# Designing a minibinder for the SMARCA2 bromodomain

The target is the bromodomain of human SWI/SNF-related matrix-associated actin-dependent regulator of chromatin subfamily A member 2 (SMARCA2).

Target sequence: PNPPKLTKQMNAIIDTVINYKDRCNVEKVPSNSQLEIEGNSSGRQLSEVFIQLPSRKELPEYYELIRKPVDFKKIKERIRNHKYRSLGDLEKDVMLLCHNAQTFNLEGSQIYEDSIVLQSVFKSARQKI

Starting minibinder: MSKEEILERNVRRLVRFLRRKGKEGLIEEAVREIRREAEKYAESLPVEEYERMVLQIYIDLVMLLN

Folding the sequences together gives this model.
């Protein structure tokens, strides 16, 4: 098992990344749409689409291309089970999550761009601890 | 495969996804959205690029509504 301080640091960093909200971007959602994101007045949680990947049945194309799938649910599980021996190991999985998104999604898509922001949020959170 | 067949395949996938998630109330609007977005590319892209763009629209909706 990892030292309690290391686990606490990992959870602090991951919680910062998961809870990060970007500014509201209502221009991308039709004004009369039921598909509007409810975070428009207080920000948008960028991590939401990365919490749990769609299943192989729902998006088989993803698993045909991405060799090492990972989402934040899996990362949190790995923190709880002491699978990361250092903050650097945690960073590798977070960067893998983001790089997978950048590999699978078209450049310029919201998912692609959000993954780039989350990389920066992770690095900033790690530097502050 | 024609552009029309590509779009309708992805519309069917989107409907099936929403039914599996218990979100039948969103089907009509989501289908309108994928058709509206796909229309932007129907006359501007070769069929292979069109297929990839429609897939991205599907992905965006699936991730949004997952």
């Amino acid at each position: 098992p990892n030292p309690p301080k290391l686990t606490k640091q990992m959870n602090a960093i991951i919680d910062t990344v998961i809870n990060y909200k970007d500014r509201c971007n209502v221009e991308k959602v039709p004004s009369n749409s039921q598909l509007e994101i409810e975070g428009n007045s207080s920000g948008r949680q960028l991590s939401e689409v990365f919490i749990q990947l769609p299943s192989r049945k729902e998006l088989p194309e993803y698993y045909e291309l991405i060799r090492k799938p990972v989402d934040f649910k899996k990362i949190k599980e790995r923190i709880r089970n002491h699978k990361y021996r250092s903050l650097g190991d945690l960073e590798k999985d977070v960067m893998l999550l983001c790089h997978n998104a950048q590999t699978f999604n078209l450049e310029g898509s919201q998912i692609y761009e959000d993954s780039i922001v989350l990389q920066s949020v992770f690095k900033s959170a790690r530097q502050k601890i | 495969m024609s552009k029309e067949e590509i779009l309708e395949r992805n519309v069917r996938r989107l409907v099936r996804f929403l039914r599996r998630k218990g979100k039948e109330g969103l089907i009509e609007e989501a289908v309108r959205e994928i058709r509206r977005e796909a229309e932007k590319y129907a006359e501007s892209l070769p069929v292979e690029e069109y297929e990839r763009m429609v897939l991205q629209i599907y992905i965006d909706l699936v991730m949004l509504l997952n």

All structures and binding changes here are computed predictions, unconfirmed by measurement.

## Candidate 1

Q: What does F17Y+Q56Y+L65W do to the starting binder?

A: Predicted binding is weaker, so the start remains the baseline. On helix 3, Y56 loses glutamine's hydrogen bonds to target N105 and the L106 backbone, while W65 leaves target L35. Y17 still meets target E58. The binder shifts, perhaps to accommodate the bulkier rings.

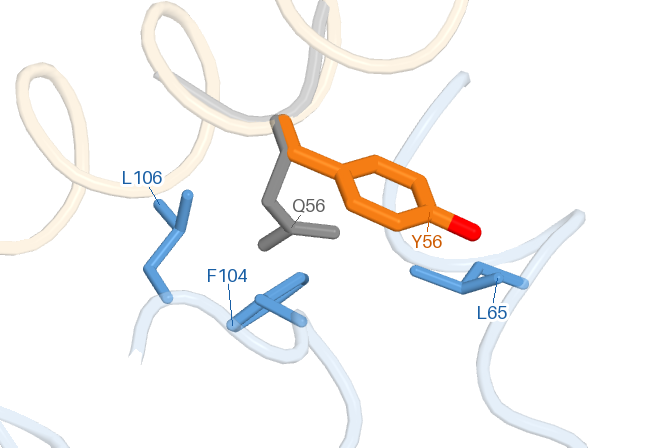
Q56Y, with the old binder overlaid on the new pose, shows the old side chain gray, the new orange, and target L65, F104 and L106 blue. Here and below, any dashes link polar atoms that lie close in one sampled model; the text follows the consensus of the predictions, so the two can differ.

## Candidate 2

Q: How does E37R+L55F+M63F fare?

A: The modelled interface improves, making this the baseline. On helix 3, F55 adds target F104 to its E61 contact. F63 keeps target V49, P54 and I111 and adds L53 and L59. R37, on helix 2, only grazes target L35. Broader hydrophobic packing is a plausible cause, though no replacement is isolated.

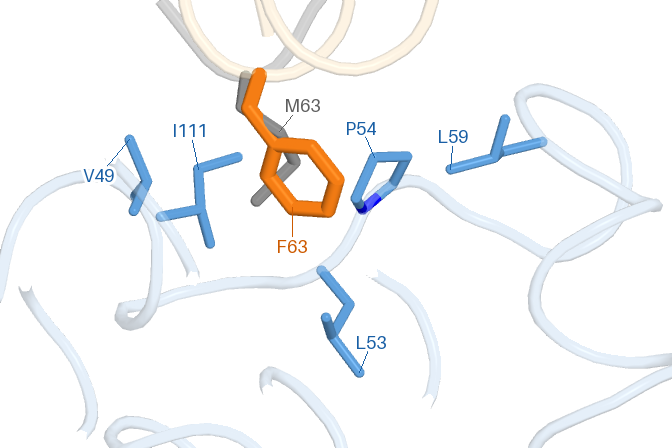
M63F among target V49, L53, P54, L59 and I111.

## Candidate 3

Q: What follows from R20Y+E29Y+F63V?

A: The modelled interface deteriorates, and the baseline stays. The short V63 loses target L53, P54 and L59, while Y20 and Y29 forfeit hydrogen bonds to the target's K57 backbone and S33, respectively. The binder moves, possibly because valine underfills the hydrophobic site.

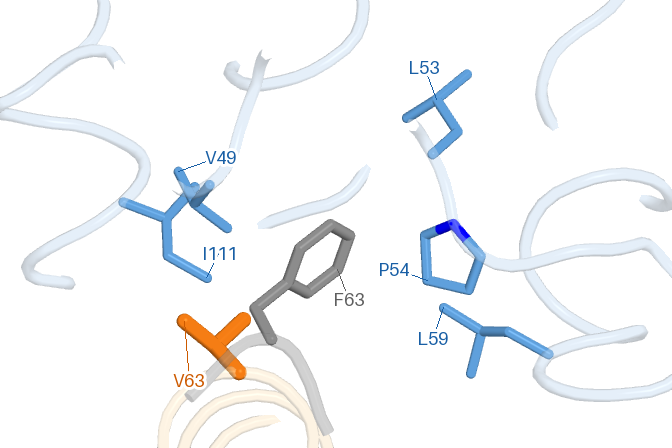
F63V with target V49, L53, P54, L59 and I111.

## Candidate 4

Q: And R16H+F17N+L64A?

A: Predicted binding is essentially unchanged, and nothing is kept. On helix 1, H16 loses only marginal contacts, and N17 meets target E58 as phenylalanine does. A64 gives up target L35 and I37, suggesting that this packing is dispensable.

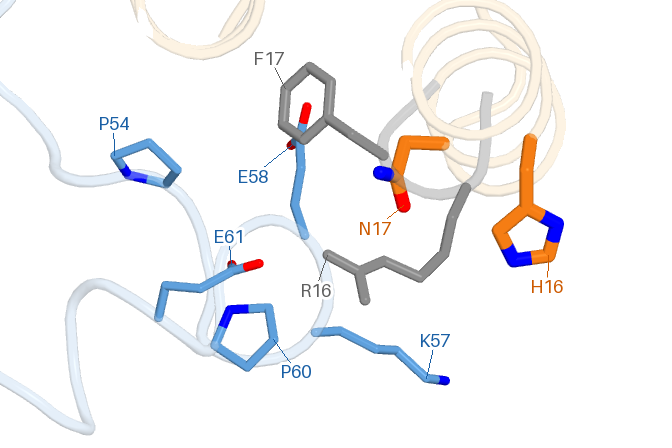
F17N+R16H with target K57, E58, P60 and E61.

## Candidate 5

Q: What happens with F17Y+K21T+Q56Y+I59V?

A: Predicted binding is far weaker, so the baseline holds. The binder cannot be placed reliably, leaving its new contacts unknown. Removing both K21's salt bridge to target E58 and the Q56 amide that bonds to target N105 may contribute.

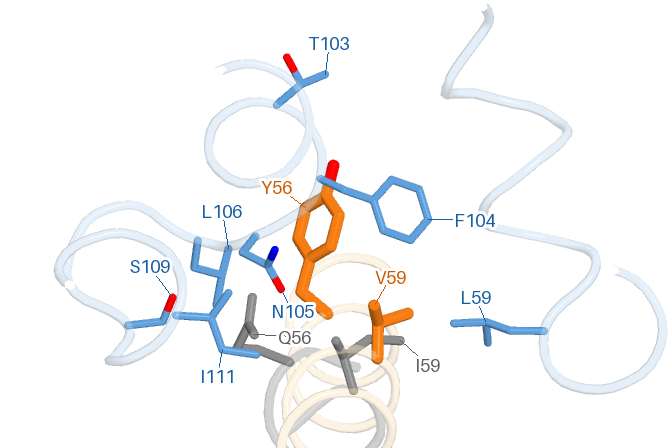
Q56Y+I59V with target L59, F104, N105 and L106.

## Candidate 6

Q: Where does R20E+K21Y+Q56Y+F63S lead?

A: The modelled interface deteriorates sharply, and the candidate is dropped. No trustworthy pose emerges. Judging from the old contacts, small, polar S63 probably vacates the hydrophobic site, Y56 sacrifices hydrogen bonds, and E20 brings negative charge toward target E58 just as K21's positive charge disappears.

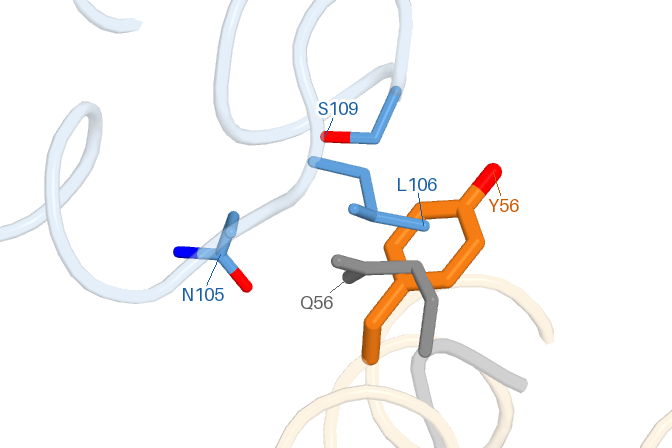
Q56Y with target N105, L106 and S109.

## Candidate 7

Q: How does E4D+A42Y+Y58F+I59V compare?

A: Predicted binding is slightly stronger, and this becomes the baseline. D4 and Y42 lie off the interface. On helix 3, F58 loses the hydroxyl that bonds to target E61, and V59 keeps target F104 but loses L59. Binder V62 gains target P54, and binder F63 gains target Y62, so trimming may let the helix settle closer.

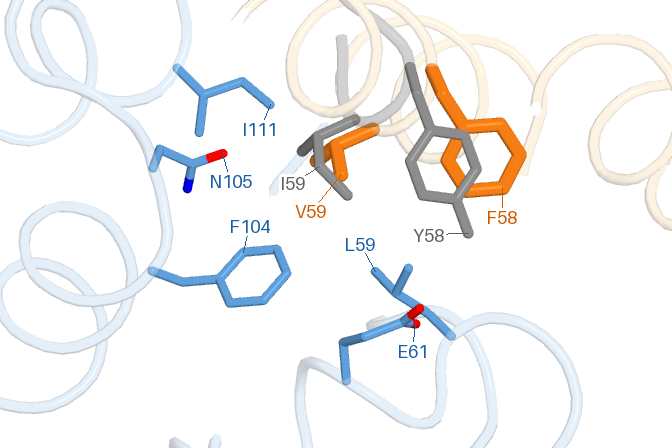
I59V+Y58F with target L59, E61 and F104.

## Candidate 8

Q: What about E39A+S44P+M53Q?

A: The modelled interface holds level, and the baseline stays. Binder positions 39, in helix 2, and 44, in a loop, make no lasting target contact either way. Position 53 only brushes target L106 with either side chain. A new salt bridge from binder R36 to target E36 brings no evident benefit.

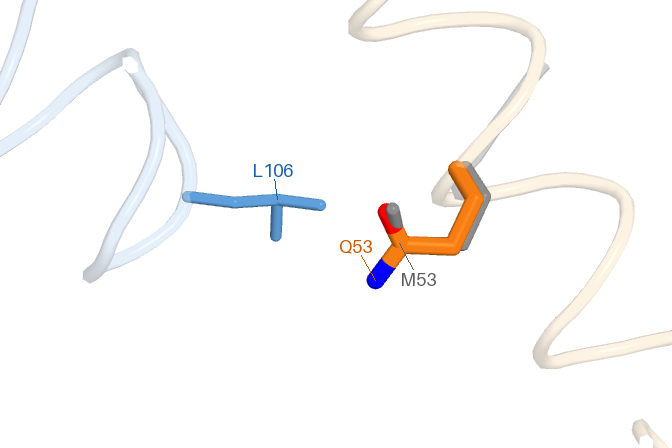
M53Q beside target L106.

## Candidate 9

Q: What is the effect of E29A+S44P+L65Y?

A: Predicted binding stays about the same, so nothing carries forward. On helix 2, A29 loses a hydrogen bond to target S33, and both it and Y65 release target L35. P44 remains out of contact. This stretch of the target seems to contribute little.

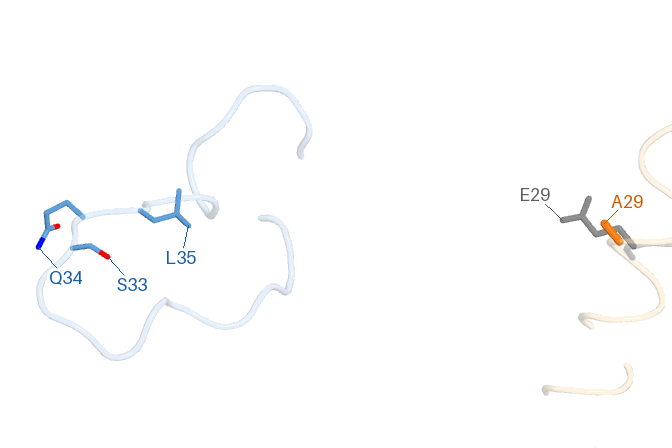
E29A with target S33, Q34 and L35.

## Candidate 10

Q: How does E39A+F58Y+L65Y turn out?

A: It gives weaker predicted binding and is set aside. Y58 regains its hydrogen bond to target E61 and packing against L59, while Y65 loses target L35. E39A and L65Y each appear in neutral candidates, so suspicion falls on the restored hydroxyl, although its contacts do not explain a penalty.

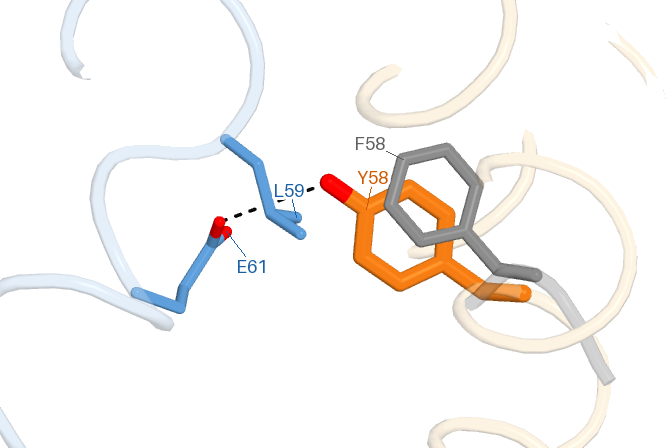
F58Y with target L59 and E61.

## Candidate 11

Q: What comes of R37H+Q56S+L64I?

A: The modelled interface deteriorates slightly, leaving the baseline in place. S56 still touches target L106 but seems too short to reproduce glutamine's hydrogen bonds. H37 and I64 lose contact with target L35, and I64 also leaves target I37.

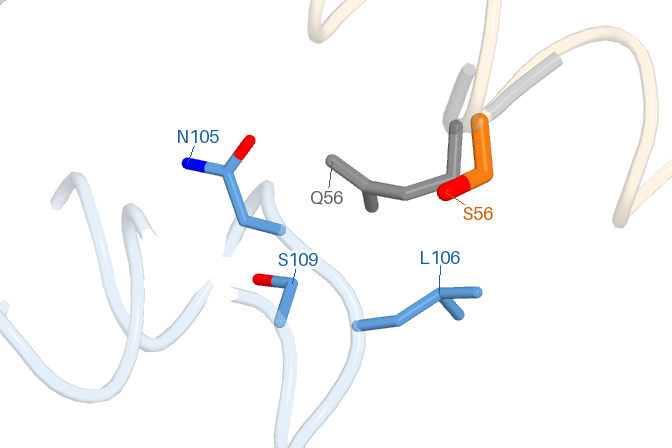
Q56S with target N105, L106 and S109.

## Candidate 12

Q: How does the binder respond to F17K+R37Y+F55H?

A: Predicted binding is weaker, and the baseline stands. K17 gains hydrogen bonds to the target backbone at K57 and E58, while Y37 makes no lasting contact. H55 bonds to target E61 but loses F104. The added polar contacts may not repay that lost hydrophobic packing.

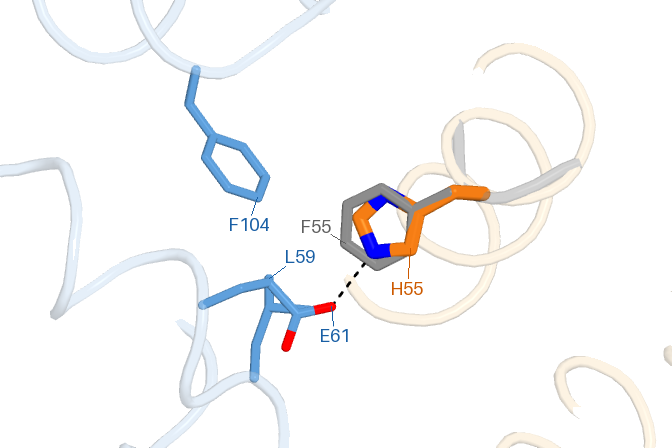
F55H with target L59, E61 and F104.

## Candidate 13

Q: What does E39A+F63M+L64F+L65Y yield?

A: Predicted binding barely changes, and none of it is kept. M63 retains target V49, P54 and I111 but loses L53, L59 and Y62. F64 and Y65 leave target L35, and A39 stays clear. Methionine may fill the site adequately, or a new salt bridge from binder R20 to target E58 may compensate.

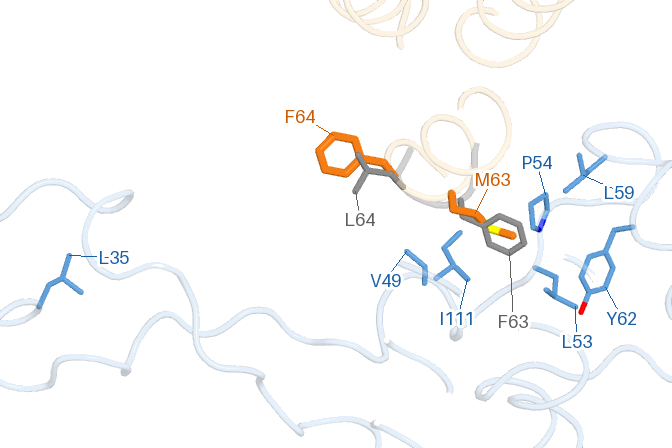
F63M+L64F with target L35, V49, P54 and I111.

## Candidate 14

Q: And what of E29A+M53Q+L61F?

A: The modelled interface improves slightly, giving a new baseline. A29 releases target S33 and L35, Q53 still skims target L106, and F61, on helix 3, loses a faint touch on target L35. These contacts do not account for the gain.

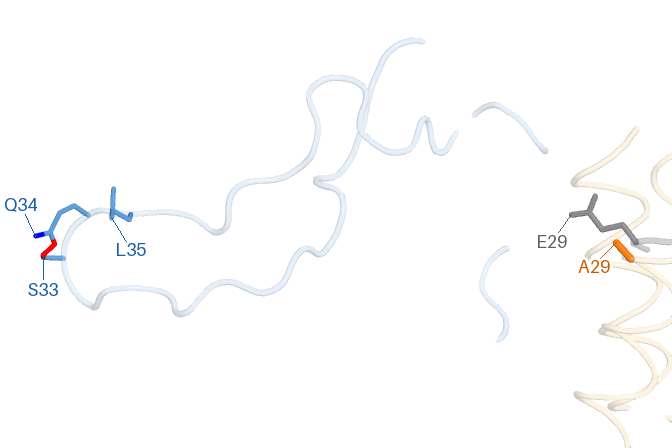
E29A with target S33, Q34 and L35.

## Candidate 15

Q: What does Q56I+D60W+V62I do on helix 3?

A: Predicted binding is much weaker, so the baseline remains. Without a dependable pose, the causes are inferred. I56 cannot make glutamine's side-chain hydrogen bonds, W60 may crowd the surface near target I111, and I62 adds bulk beside target P54.

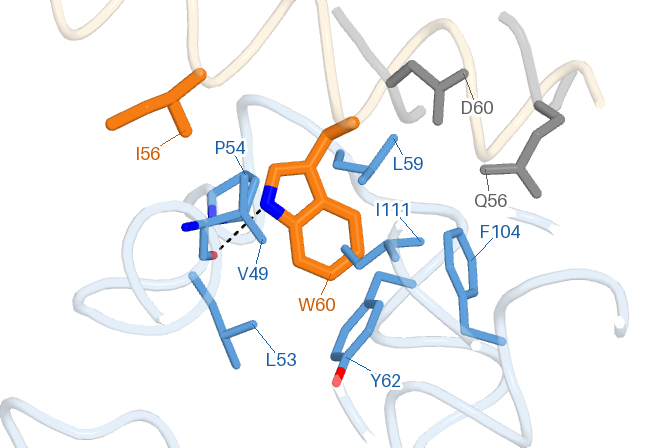
D60W+Q56I with target V49, P54, F104 and I111.

## Candidate 16

Q: How does E48R+R52K+F61L+F63M perform?

A: The modelled interface is about as good as before, and the baseline is retained. R48 stays clear of the target, K52 still grazes target L106, and L61 picks up target V29. M63 again keeps target V49, P54 and I111, supporting the idea that a long hydrophobic side chain can stand in for the ring.

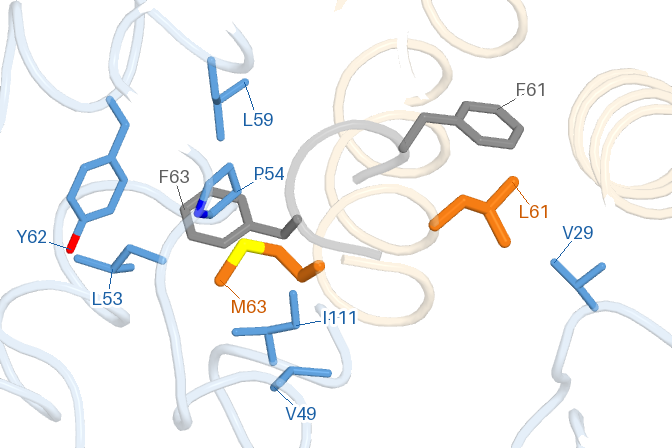
F63M+F61L with target V29, V49, P54 and I111.

## Candidate 17

Q: What results from S2T+F55K+V59I?

A: Predicted binding is slightly weaker, and the replacements are discarded. K55 loses the ring's packing against target E61 and F104 and forms no lasting salt bridge in return. T2 is off the interface and I59 keeps target F104, so position 55 is the likeliest cause.

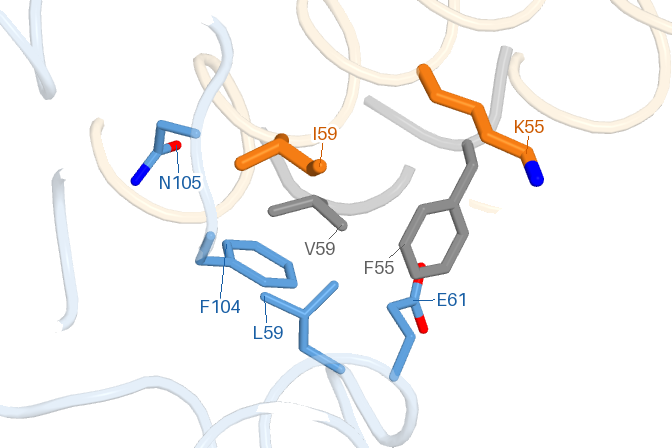
V59I+F55K with target L59, E61, F104 and N105.

## What the predictions favor

The best design overall is candidate 14, whose predicted binding is far stronger than the start's. It carries E4D+E29A+E37R+A42Y+M53Q+L55F+Y58F+I59V+L61F+M63F.

Final sequence: MSKDEILERNVRRLVRFLRRKGKEGLIEAAVREIRRRAEKYYESLPVEEYERQVFQIFVDFVFLLN

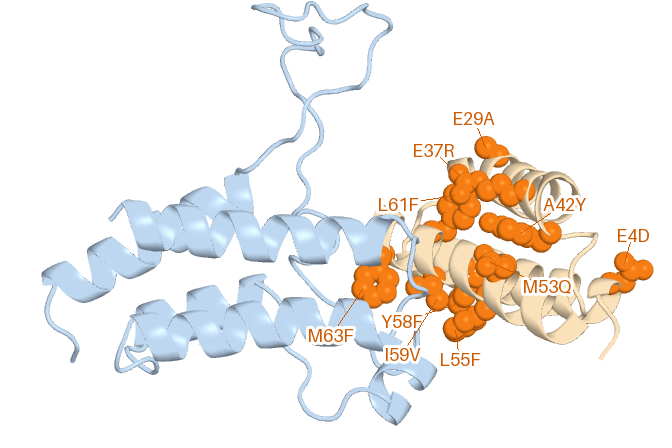
The final complex, with the target pale blue, the binder pale orange and side chains that differ from the start as orange spheres.

Because replacements come in groups, preferences at single positions are inferences. Helix 3 carries most of the interface. The predictions favor glutamine at 56 for hydrogen bonds to target N105 and the L106 backbone, phenylalanine at 55 against target E61 and F104, and phenylalanine or methionine at 63 among target V49, P54 and I111. They lean toward phenylalanine at 58 and accept compact valines at 59 and 62. On helix 1, positively charged R13 and K21 pair with target E61 and E58, whereas contacts around target S33 and L35 appear optional.

The predictions argue against replacing Q56, shrinking position 63 to valine or serine, or putting a polar or charged side chain at 55.